# Side-chain variants of a helical minibinder against a DUF3301 protein

The site on this DUF3301 domain-containing protein from Simiduia poses a problem of mixed chemistry. A helix rich in aromatic and aliphatic side chains adjoins strands that display hydrophobic residues, basic residues and accessible backbone groups. An 82-residue minibinder must accommodate all of these with two helices.

Target sequence: MLELTDLLWVFGVFWFGWYALQVARLKELTLQAANRHCEQHGVQLLDATVALRKLAVARDSAGWLRIRRIYAFEFTATGEDRNNGFISLLGPKVEAIELAPHRIH

Starting binder sequence: PNPEEAEKILKERIEIIKVQIEDIKNFIKLYKKLKKKLKRAKKSGASKKEIEKAEKDVKDSAIIIILAIFTVAVQINEILNA

The predicted pose of the binder on its target:
Amino acid sequence: MLELTDLLWVFGVFWFGWYALQVARLKELTLQAANRHCEQHGVQLLDATVALRKLAVARDSAGWLRIRRIYAFEFTATGEDRNNGFISLLGPKVEAIELAPHRIH
Amino acid sequence: PNPEEAEKILKERIEIIKVQIEDIKNFIKLYKKLKKKLKRAKKSGASKKEIEKAEKDVKDSAIIIILAIFTVAVQINEILNA
């Protein structure tokens, strides 16, 4: 016998699961963007540990409010240094990638 | 890792989460501000487009709070599984 309460729990579980997958997907996109950016600049992403530091709100190009996620990562230019980088996502899109000063060689 | 290093890492992760909780509190303040803006716009007889924009802003700010809560929850789960 299905009750309205049982249906609400089923819908709630699927809805939360879908949102959790979207959050995890954004972290994966951030990792891919950081890796590509590091490769383009001749440096190597360290440990593949992209860590979320800060959340903000900003408007996208259409003027709508979106969540901004700011991730930190580490990279090496020489294989023996550790340098900081930051990636900002605005909603589903990479907004900016910043690398701290480092040796190029 | 030794007990001192593990404690340092845990404290560092806790501080990051505290910053994110403060960010969520600020998102709630933004949501309340946008609700007041919408109420003012309806009371003053603003244009249909202005009211629709204000309604979208309220909706989006509420969604942003939900997304932020889930983002922090996923991050906590990642820490526990590390």
């Amino acid at each position: 016998m299905l009750e309205l309460t049982d249906l609400l729990w089923v819908f709630g579980v699927f809805w939360f699961g879908w949102y959790a997958l979207q959050v995890a997907r954004l972290k994966e996109l951030t990792l891919q963007a950081a890796n590509r950016h590091c490769e383009q600049h001749g440096v190597q992403l360290l440990d593949a540990t992209v860590a979320l530091r800060k959340l903000a709100v900003a408007r996208d190009s259409a003027g709508w409010l979106r969540i901004r996620r700011i991730y930190a990562f580490e990279f090496t230019a020489t294989g023996e240094d550790r340098n900081n980088g930051f990636i900002s996502l605005l909603g589903p899109k990479v907004e900016a990638i910043e690398l701290a000063p480092h040796r190029i060689h | 890792p030794n007990p001192e290093e593990a404690e340092k890492i845990l404290k560092e992760r806790i501080e990051i989460i505290k910053v994110q909780i403060e960010d969520i509190k600020n998102f709630i303040k933004l949501y309340k501000k946008l609700k007041k803006k919408l109420k003012r716009a309806k009371k003053s007889g603003a244009s249909k487009k202005e009211i629709e924009k204000a309604e979208k802003d309220v909706k989006d700010s509420a969604i942003i709070i939900i997304l932020a809560i889930f983002t922090v929850a996923v991050q906590i789960n990642e820490i526990l599984n590390a």

All structures and changes in binding described here come from computation, not experiment. Each mutant is built on and compared with the parent, meaning the best design so far, and mutations always refer to the binder.

## Binder helix 2 beside the target helix

The mutation p.Leu67Gln replaces a helix 2 leucine that rests against target Tyr19 and Ile67. The binder is now predicted to bind the target more readily, and this mutant becomes the parent. Glutamine keeps the contact with target Ile67, while binder Gln20 gains one with target Leu52. The position may be exposed enough to suit an amide, although the contacts do not clearly explain the gain.

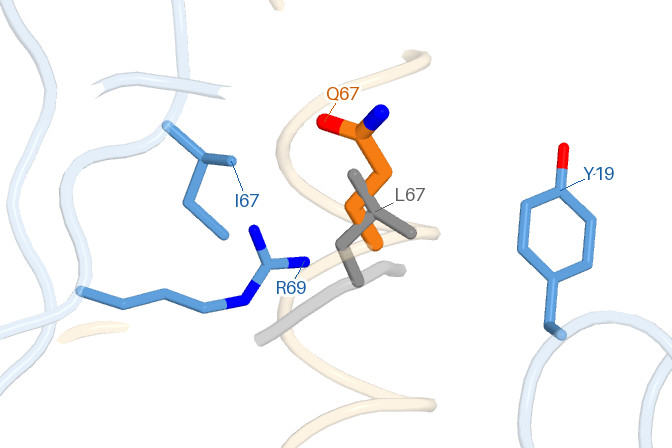
The p.Leu67Gln site, with the old side chain in gray, the new one in orange, and target Tyr19, Ile67 and Arg69 in blue. Dashes in these pictures mark polar contacts in a single prediction; a bond that most other predictions lack is treated as absent in the text.

The neighboring p.Ile66Phe alters a residue with no persistent target contact. With it in place, the target is engaged about as well as by the parent in the prediction, and the parent is kept. The new ring meets target Tyr19, and binder Phe70 reaches target Ala20 and Val23. Binder Val74 loses target Ala20, however, so the changes may cancel.

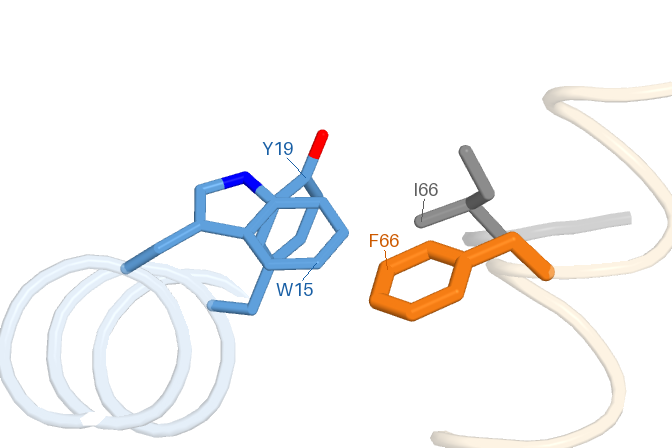
The p.Ile66Phe site with target Trp15 and Tyr19.

## Binder helix 1 along the target strand

In p.Asp23Ile, isoleucine replaces an aspartate that forms a salt bridge with target Lys54 and both touches target Leu55 and hydrogen-bonds to its backbone. Computed recognition of the target is essentially intact, and the parent stays. Isoleucine retains only the nonpolar contact with target Leu55. New packing elsewhere, including binder Thr71 against target Leu52, may offset the lost polar interactions.

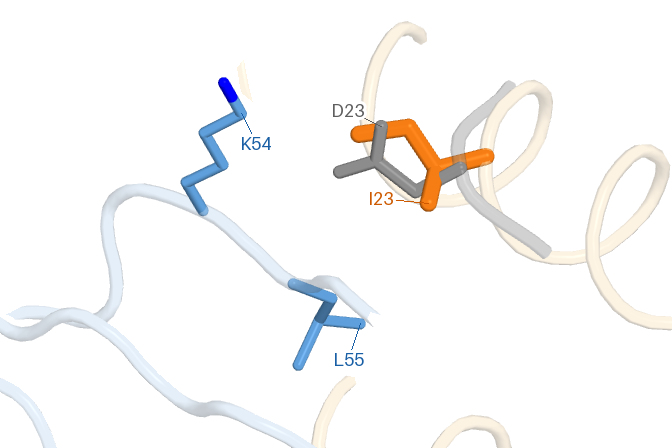
The p.Asp23Ile site with target Lys54 and Leu55.

The mutation p.Ile16Asp puts a carboxylate where isoleucine lies against target Arg53. The modelled binder now binds more readily, and the mutation is carried forward. Aspartate preserves the contact and adds a salt bridge to that arginine, suggesting that a complementary charge serves this basic spot better than hydrocarbon alone.

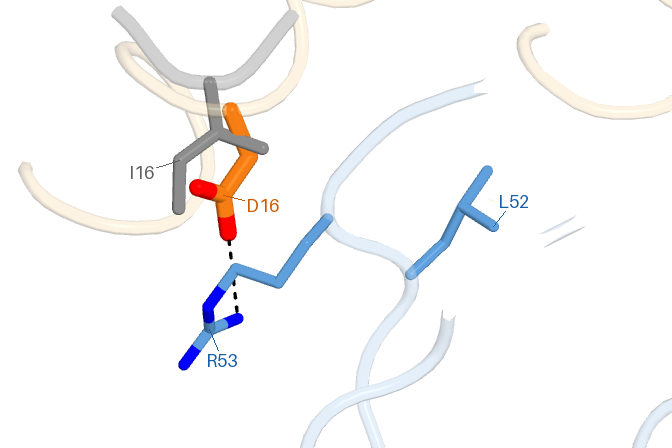
The p.Ile16Asp site with target Leu52 and Arg53.

## The hydrophobic patches and their margins

On helix 2, p.Phe70Val shrinks a side chain that contacts target Phe16 and Tyr19. With valine in place, predicted engagement is better than the parent's, and the mutant takes over as parent. Valine keeps both aromatic partners and adds target Ala20. A compact, branched group probably fits more closely against the target helix.

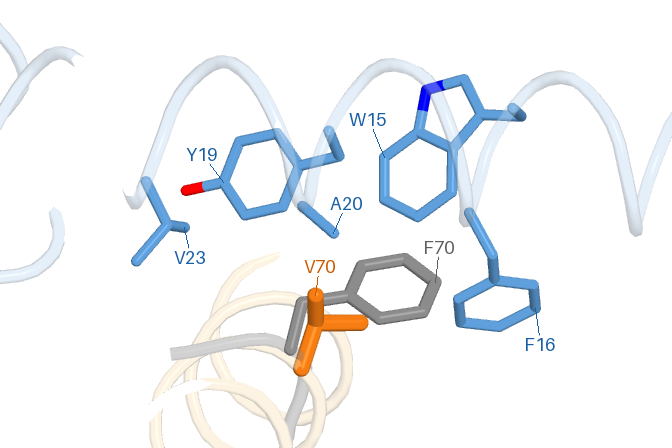
The p.Phe70Val site with target Trp15, Phe16, Tyr19, Ala20 and Val23.

The mutation p.Ala68Tyr enlarges a helix 2 residue that only grazes target Leu55 and Ile67. In this variant, predicted recognition is poorer, and alanine is retained. Tyrosine lies against target Leu55, but binder Asp16 and Gln20 lose packing with target Arg53 and Leu52, respectively. The bulky ring may push helix 1 away from the strand.

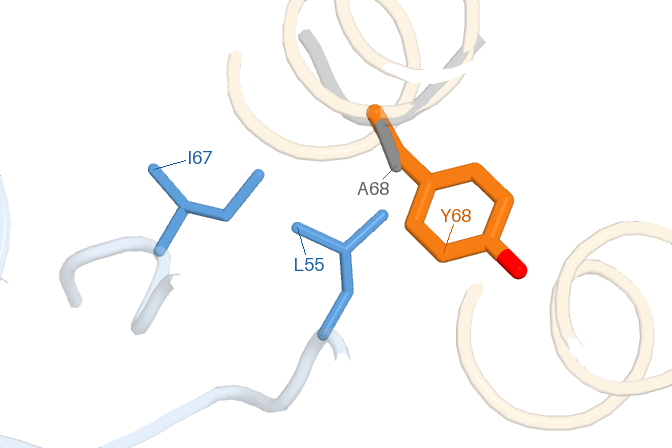
The p.Ala68Tyr site with target Leu55 and Ile67.

The next mutant combines p.Lys56Phe, p.Val74Thr and p.Glu78Gln on helix 2. In the parent, the lysine touches target Trp64, the valine touches target Ala20 and Val23, and the glutamate pairs with target Lys27. The binder is now expected to bind less readily, and the set is dropped. Phenylalanine still meets target Trp64, threonine loses target Ala20, and glutamine replaces the salt bridge with a hydrogen bond. Reduced packing or lost charge pairing could be responsible, but the effects cannot be separated.

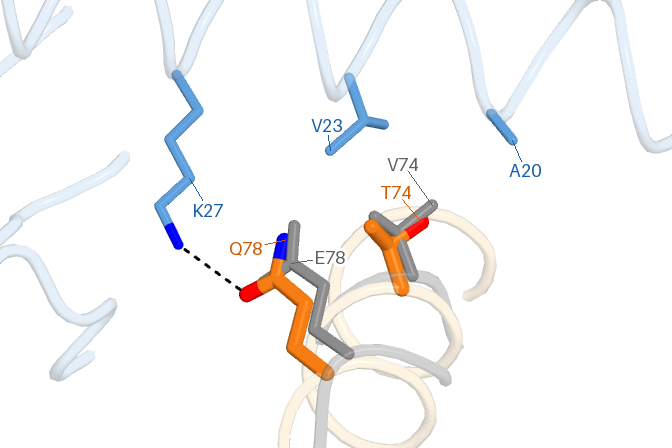
The p.Val74Thr and p.Glu78Gln sites with target Ala20, Val23 and Lys27.

On helix 1, p.Phe27Tyr adds a hydroxyl to a ring that covers target Leu55, Ala56 and Val57. With it in place, modelled engagement is worse than the parent's, and the mutant is set aside. Tyrosine keeps these contacts and hydrogen-bonds to the backbone of target Leu55 and Ala56, while binder Gln20 loses its bond to the backbone of target Leu52. The new bonds may not repay that loss and the cost of stripping water from the hydroxyl.

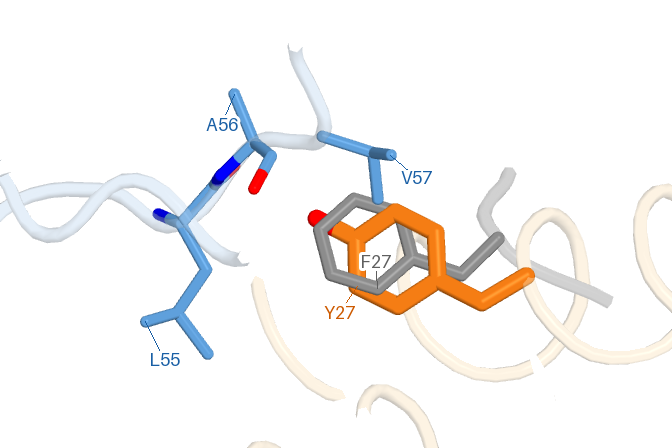
The p.Phe27Tyr site with target Leu55, Ala56 and Val57.

## The charged rim

The mutation p.Lys56Arg exchanges one basic residue for another where helix 2 touches target Trp64. Predicted recognition is about the same, so the parent is unchanged. Arginine leans on the same indole, which presumably accepts either long side chain.

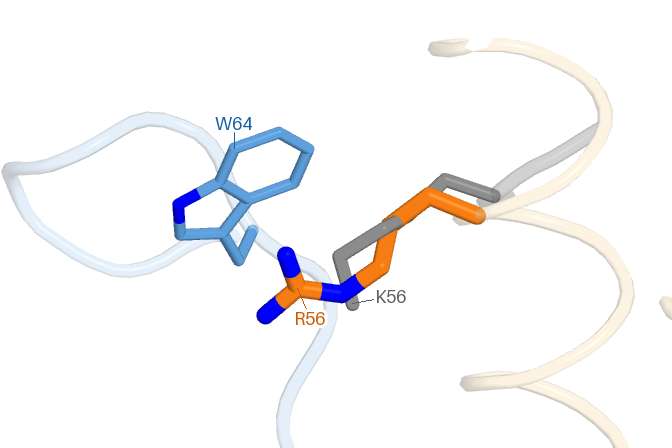
The p.Lys56Arg site with target Trp64.

On helix 1, p.Asp16Glu lengthens the acid paired with target Arg53. The binder is computed to bind much as before, and aspartate stays. Glutamate maintains both the packing and the salt bridge, suggesting that charge matters more than reach here.

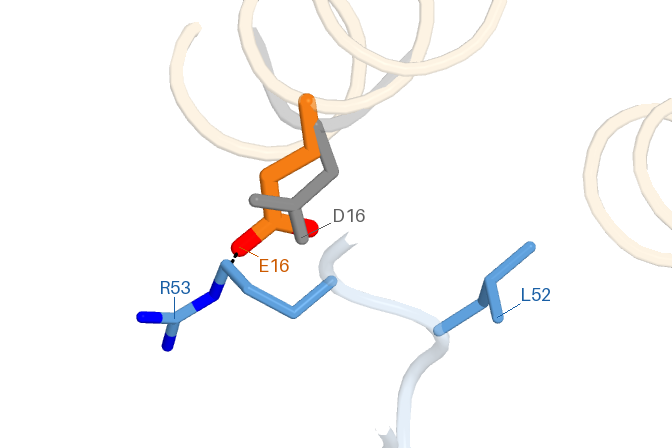
The p.Asp16Glu site with target Leu52 and Arg53.

The mutation p.Lys53Ala removes a positive charge on helix 2 that sits close to target Arg59. With alanine in place, predicted engagement roughly matches that of the parent, which is kept. Alanine makes no lasting target contact. Any repulsion it relieves is probably weak, as expected for flexible charges near solvent.

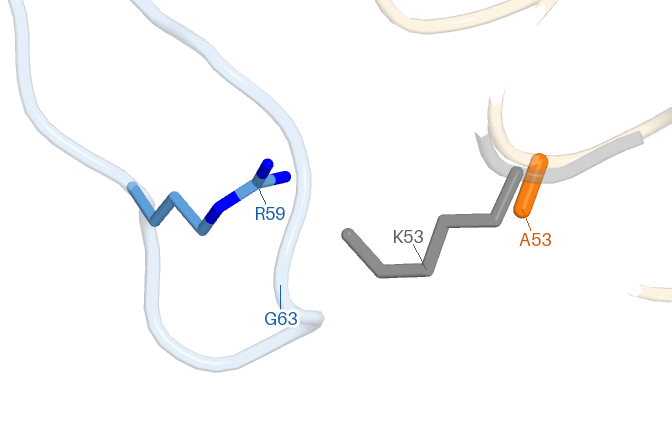
The p.Lys53Ala site with target Arg59 and Gly63.

Near the end of helix 2, p.Glu78Trp replaces the salt-bridge partner of target Lys27. Modelled recognition is intact but no better, and glutamate remains. Tryptophan lies against target Ala24 and Lys27, so added packing may compensate for the missing ion pair.

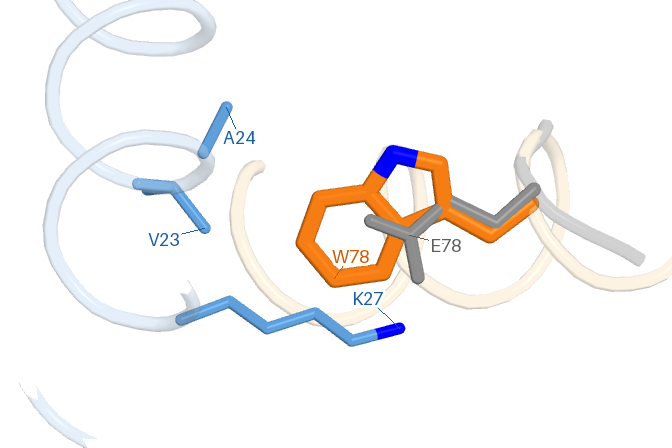
The p.Glu78Trp site with target Val23, Ala24 and Lys27.

## The central groove and its flanks

Another mutant combines p.Phe27Ile, p.Lys56Arg and p.Ile66Phe. In the parent, the phenylalanine covers target Leu55, Ala56 and Val57, the lysine touches target Trp64, and the isoleucine touches target Trp15. The binder is now predicted to bind more readily, and all three mutations are carried forward.

Binder Ile27 contacts target Val57, binder Arg56 stays on target Trp64, and binder Phe66 meets target Phe16 and Tyr19. Binder Asp23 also regains its salt bridge with target Lys54. The two helix 2 mutations are each neutral alone in earlier parents, which hints at a role for p.Phe27Ile, but no mutant isolates it and the benefit may require the combination.

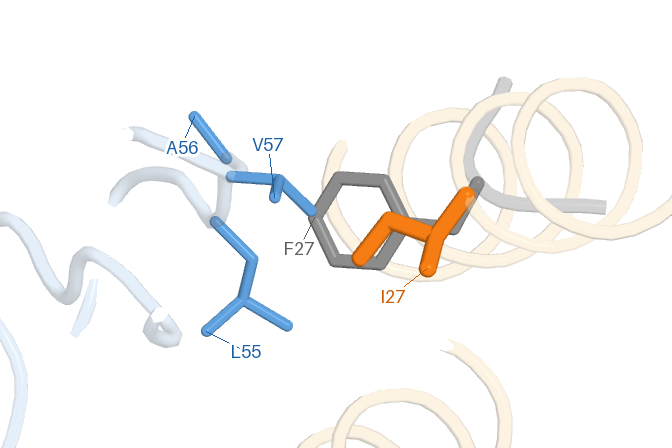
The p.Phe27Ile site with target Leu55, Ala56 and Val57.

The mutation p.Arg13Glu reverses the charge of a helix 1 residue that only brushes target Ala51. With it in place, computed engagement is comparable to the parent's, and arginine is kept. Glutamate finds no stable partner, although binder Gln75 gains a hydrogen bond to target Lys27. The position seems too peripheral for its charge to matter much.

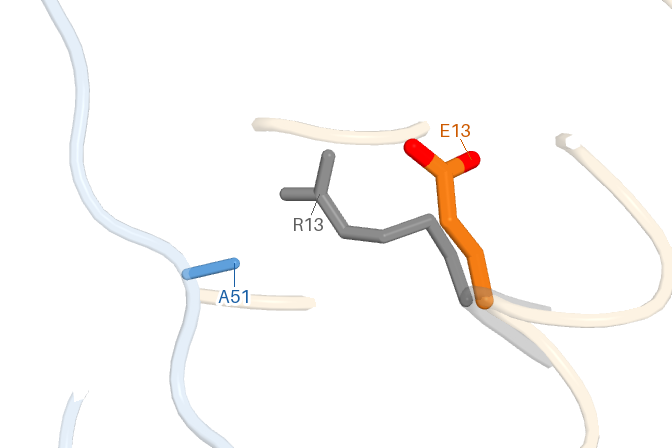
The p.Arg13Glu site with target Ala51.

On helix 2, p.Ala73Asp alters a residue in marginal contact with target Phe16. Predicted recognition is essentially unchanged, and the mutation is not adopted. Aspartate now rests against that ring, perhaps leaving its carboxylate in water at little cost.

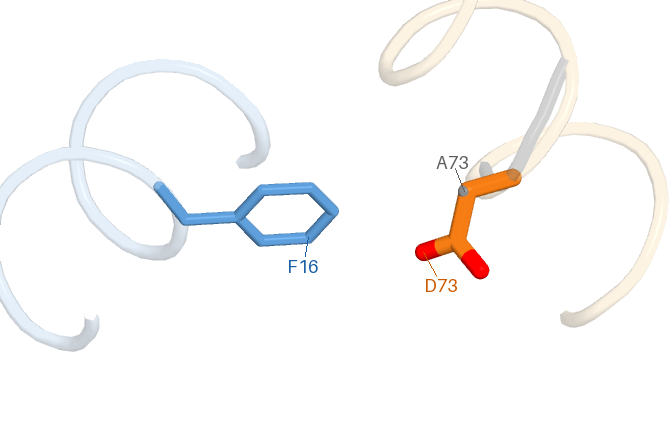
The p.Ala73Asp site with target Phe16.

The mutation p.Ile64Trp enlarges a helix 2 residue nestled among target Val57, Leu65, Arg66 and Ile67. The binder is now predicted to bind far less readily, and isoleucine stays. Tryptophan keeps those neighbors and hydrogen-bonds to the backbone of target Leu65. However, binder Phe66, Gln67 and Thr71 lose target Phe16, Ile67 and Leu52, respectively. The indole is probably too large and displaces the helix.

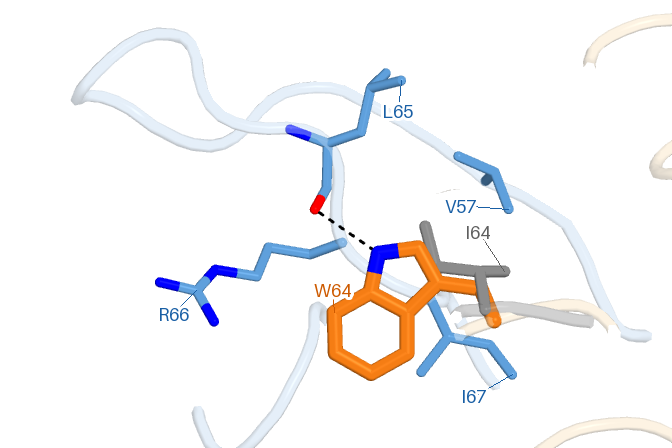
The p.Ile64Trp site with target Val57, Leu65, Arg66 and Ile67.

In p.Phe66Lys, a flexible cation replaces the ring lying against target Phe16 and Tyr19. With lysine in place, modelled engagement is worse than the parent's, and phenylalanine is retained. Lysine holds no steady contact, and binder Thr71 loses target Leu52. In this parent, the aromatic patch appears to prefer a hydrophobic neighbor.

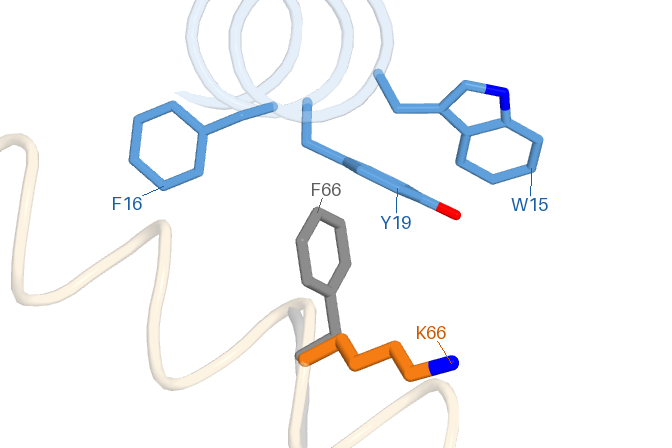
The p.Phe66Lys site with target Trp15, Phe16 and Tyr19.

The mutation p.Arg56Glu reverses the charge of the helix 2 residue resting on target Trp64. Computed recognition is about equal to the parent's, and arginine remains. Glutamate touches the same indole, suggesting that the contact depends more on the methylene groups than on charge.

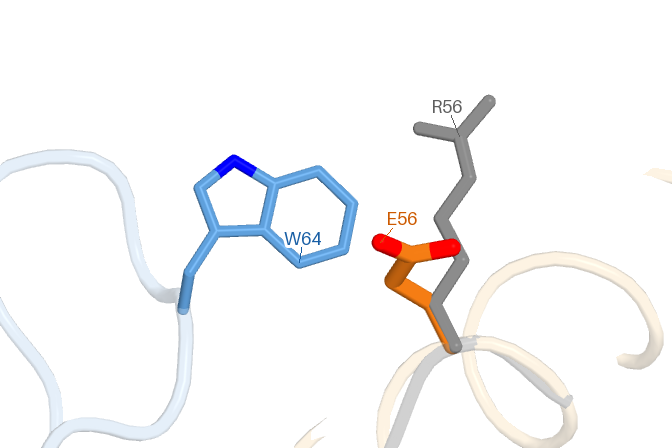
The p.Arg56Glu site with target Trp64.

## The whole interface

The best design overall carries p.Ile16Asp, p.Phe27Ile, p.Lys56Arg, p.Ile66Phe, p.Leu67Gln and p.Phe70Val. It is predicted to bind far better than the starting design, and its interface is modelled with confidence.

Final binder sequence: PNPEEAEKILKERIEDIKVQIEDIKNIIKLYKKLKKKLKRAKKSGASKKEIEKAERDVKDSAIIIFQAIVTVAVQINEILNA

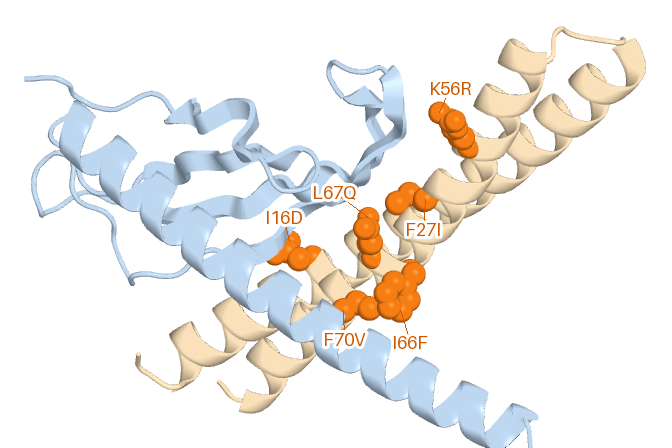
The final complex, with the target in pale blue, the binder in pale orange, and side chains that differ from the start as orange spheres.

Along the target strands, the predictions favor an acid of either length at binder position 16, facing target Arg53, and aliphatic residues at binder positions 27 and 64, around target Val57. Binder Gln20 and Asp23 bond to the strand backbone, although the latter is replaceable. Binder Asp57 and Thr71 make polar contacts with target Arg59 and Arg69, respectively, but neither is varied here.

Against the target helix, the predictions favor a compact valine at binder position 70, a hydrophobic residue at 66, and glutamine over leucine at 67, with binder Val74 and Glu78 extending the interface. Binder positions 13, 53, 56, 73 and 78 tolerate the single substitutions tried. The models argue against tryptophan at binder position 64, tyrosine at 27 or 68, and lysine at 66. Added bulk or hydrogen bonds appear to offer little when they unseat contacts elsewhere along the helices.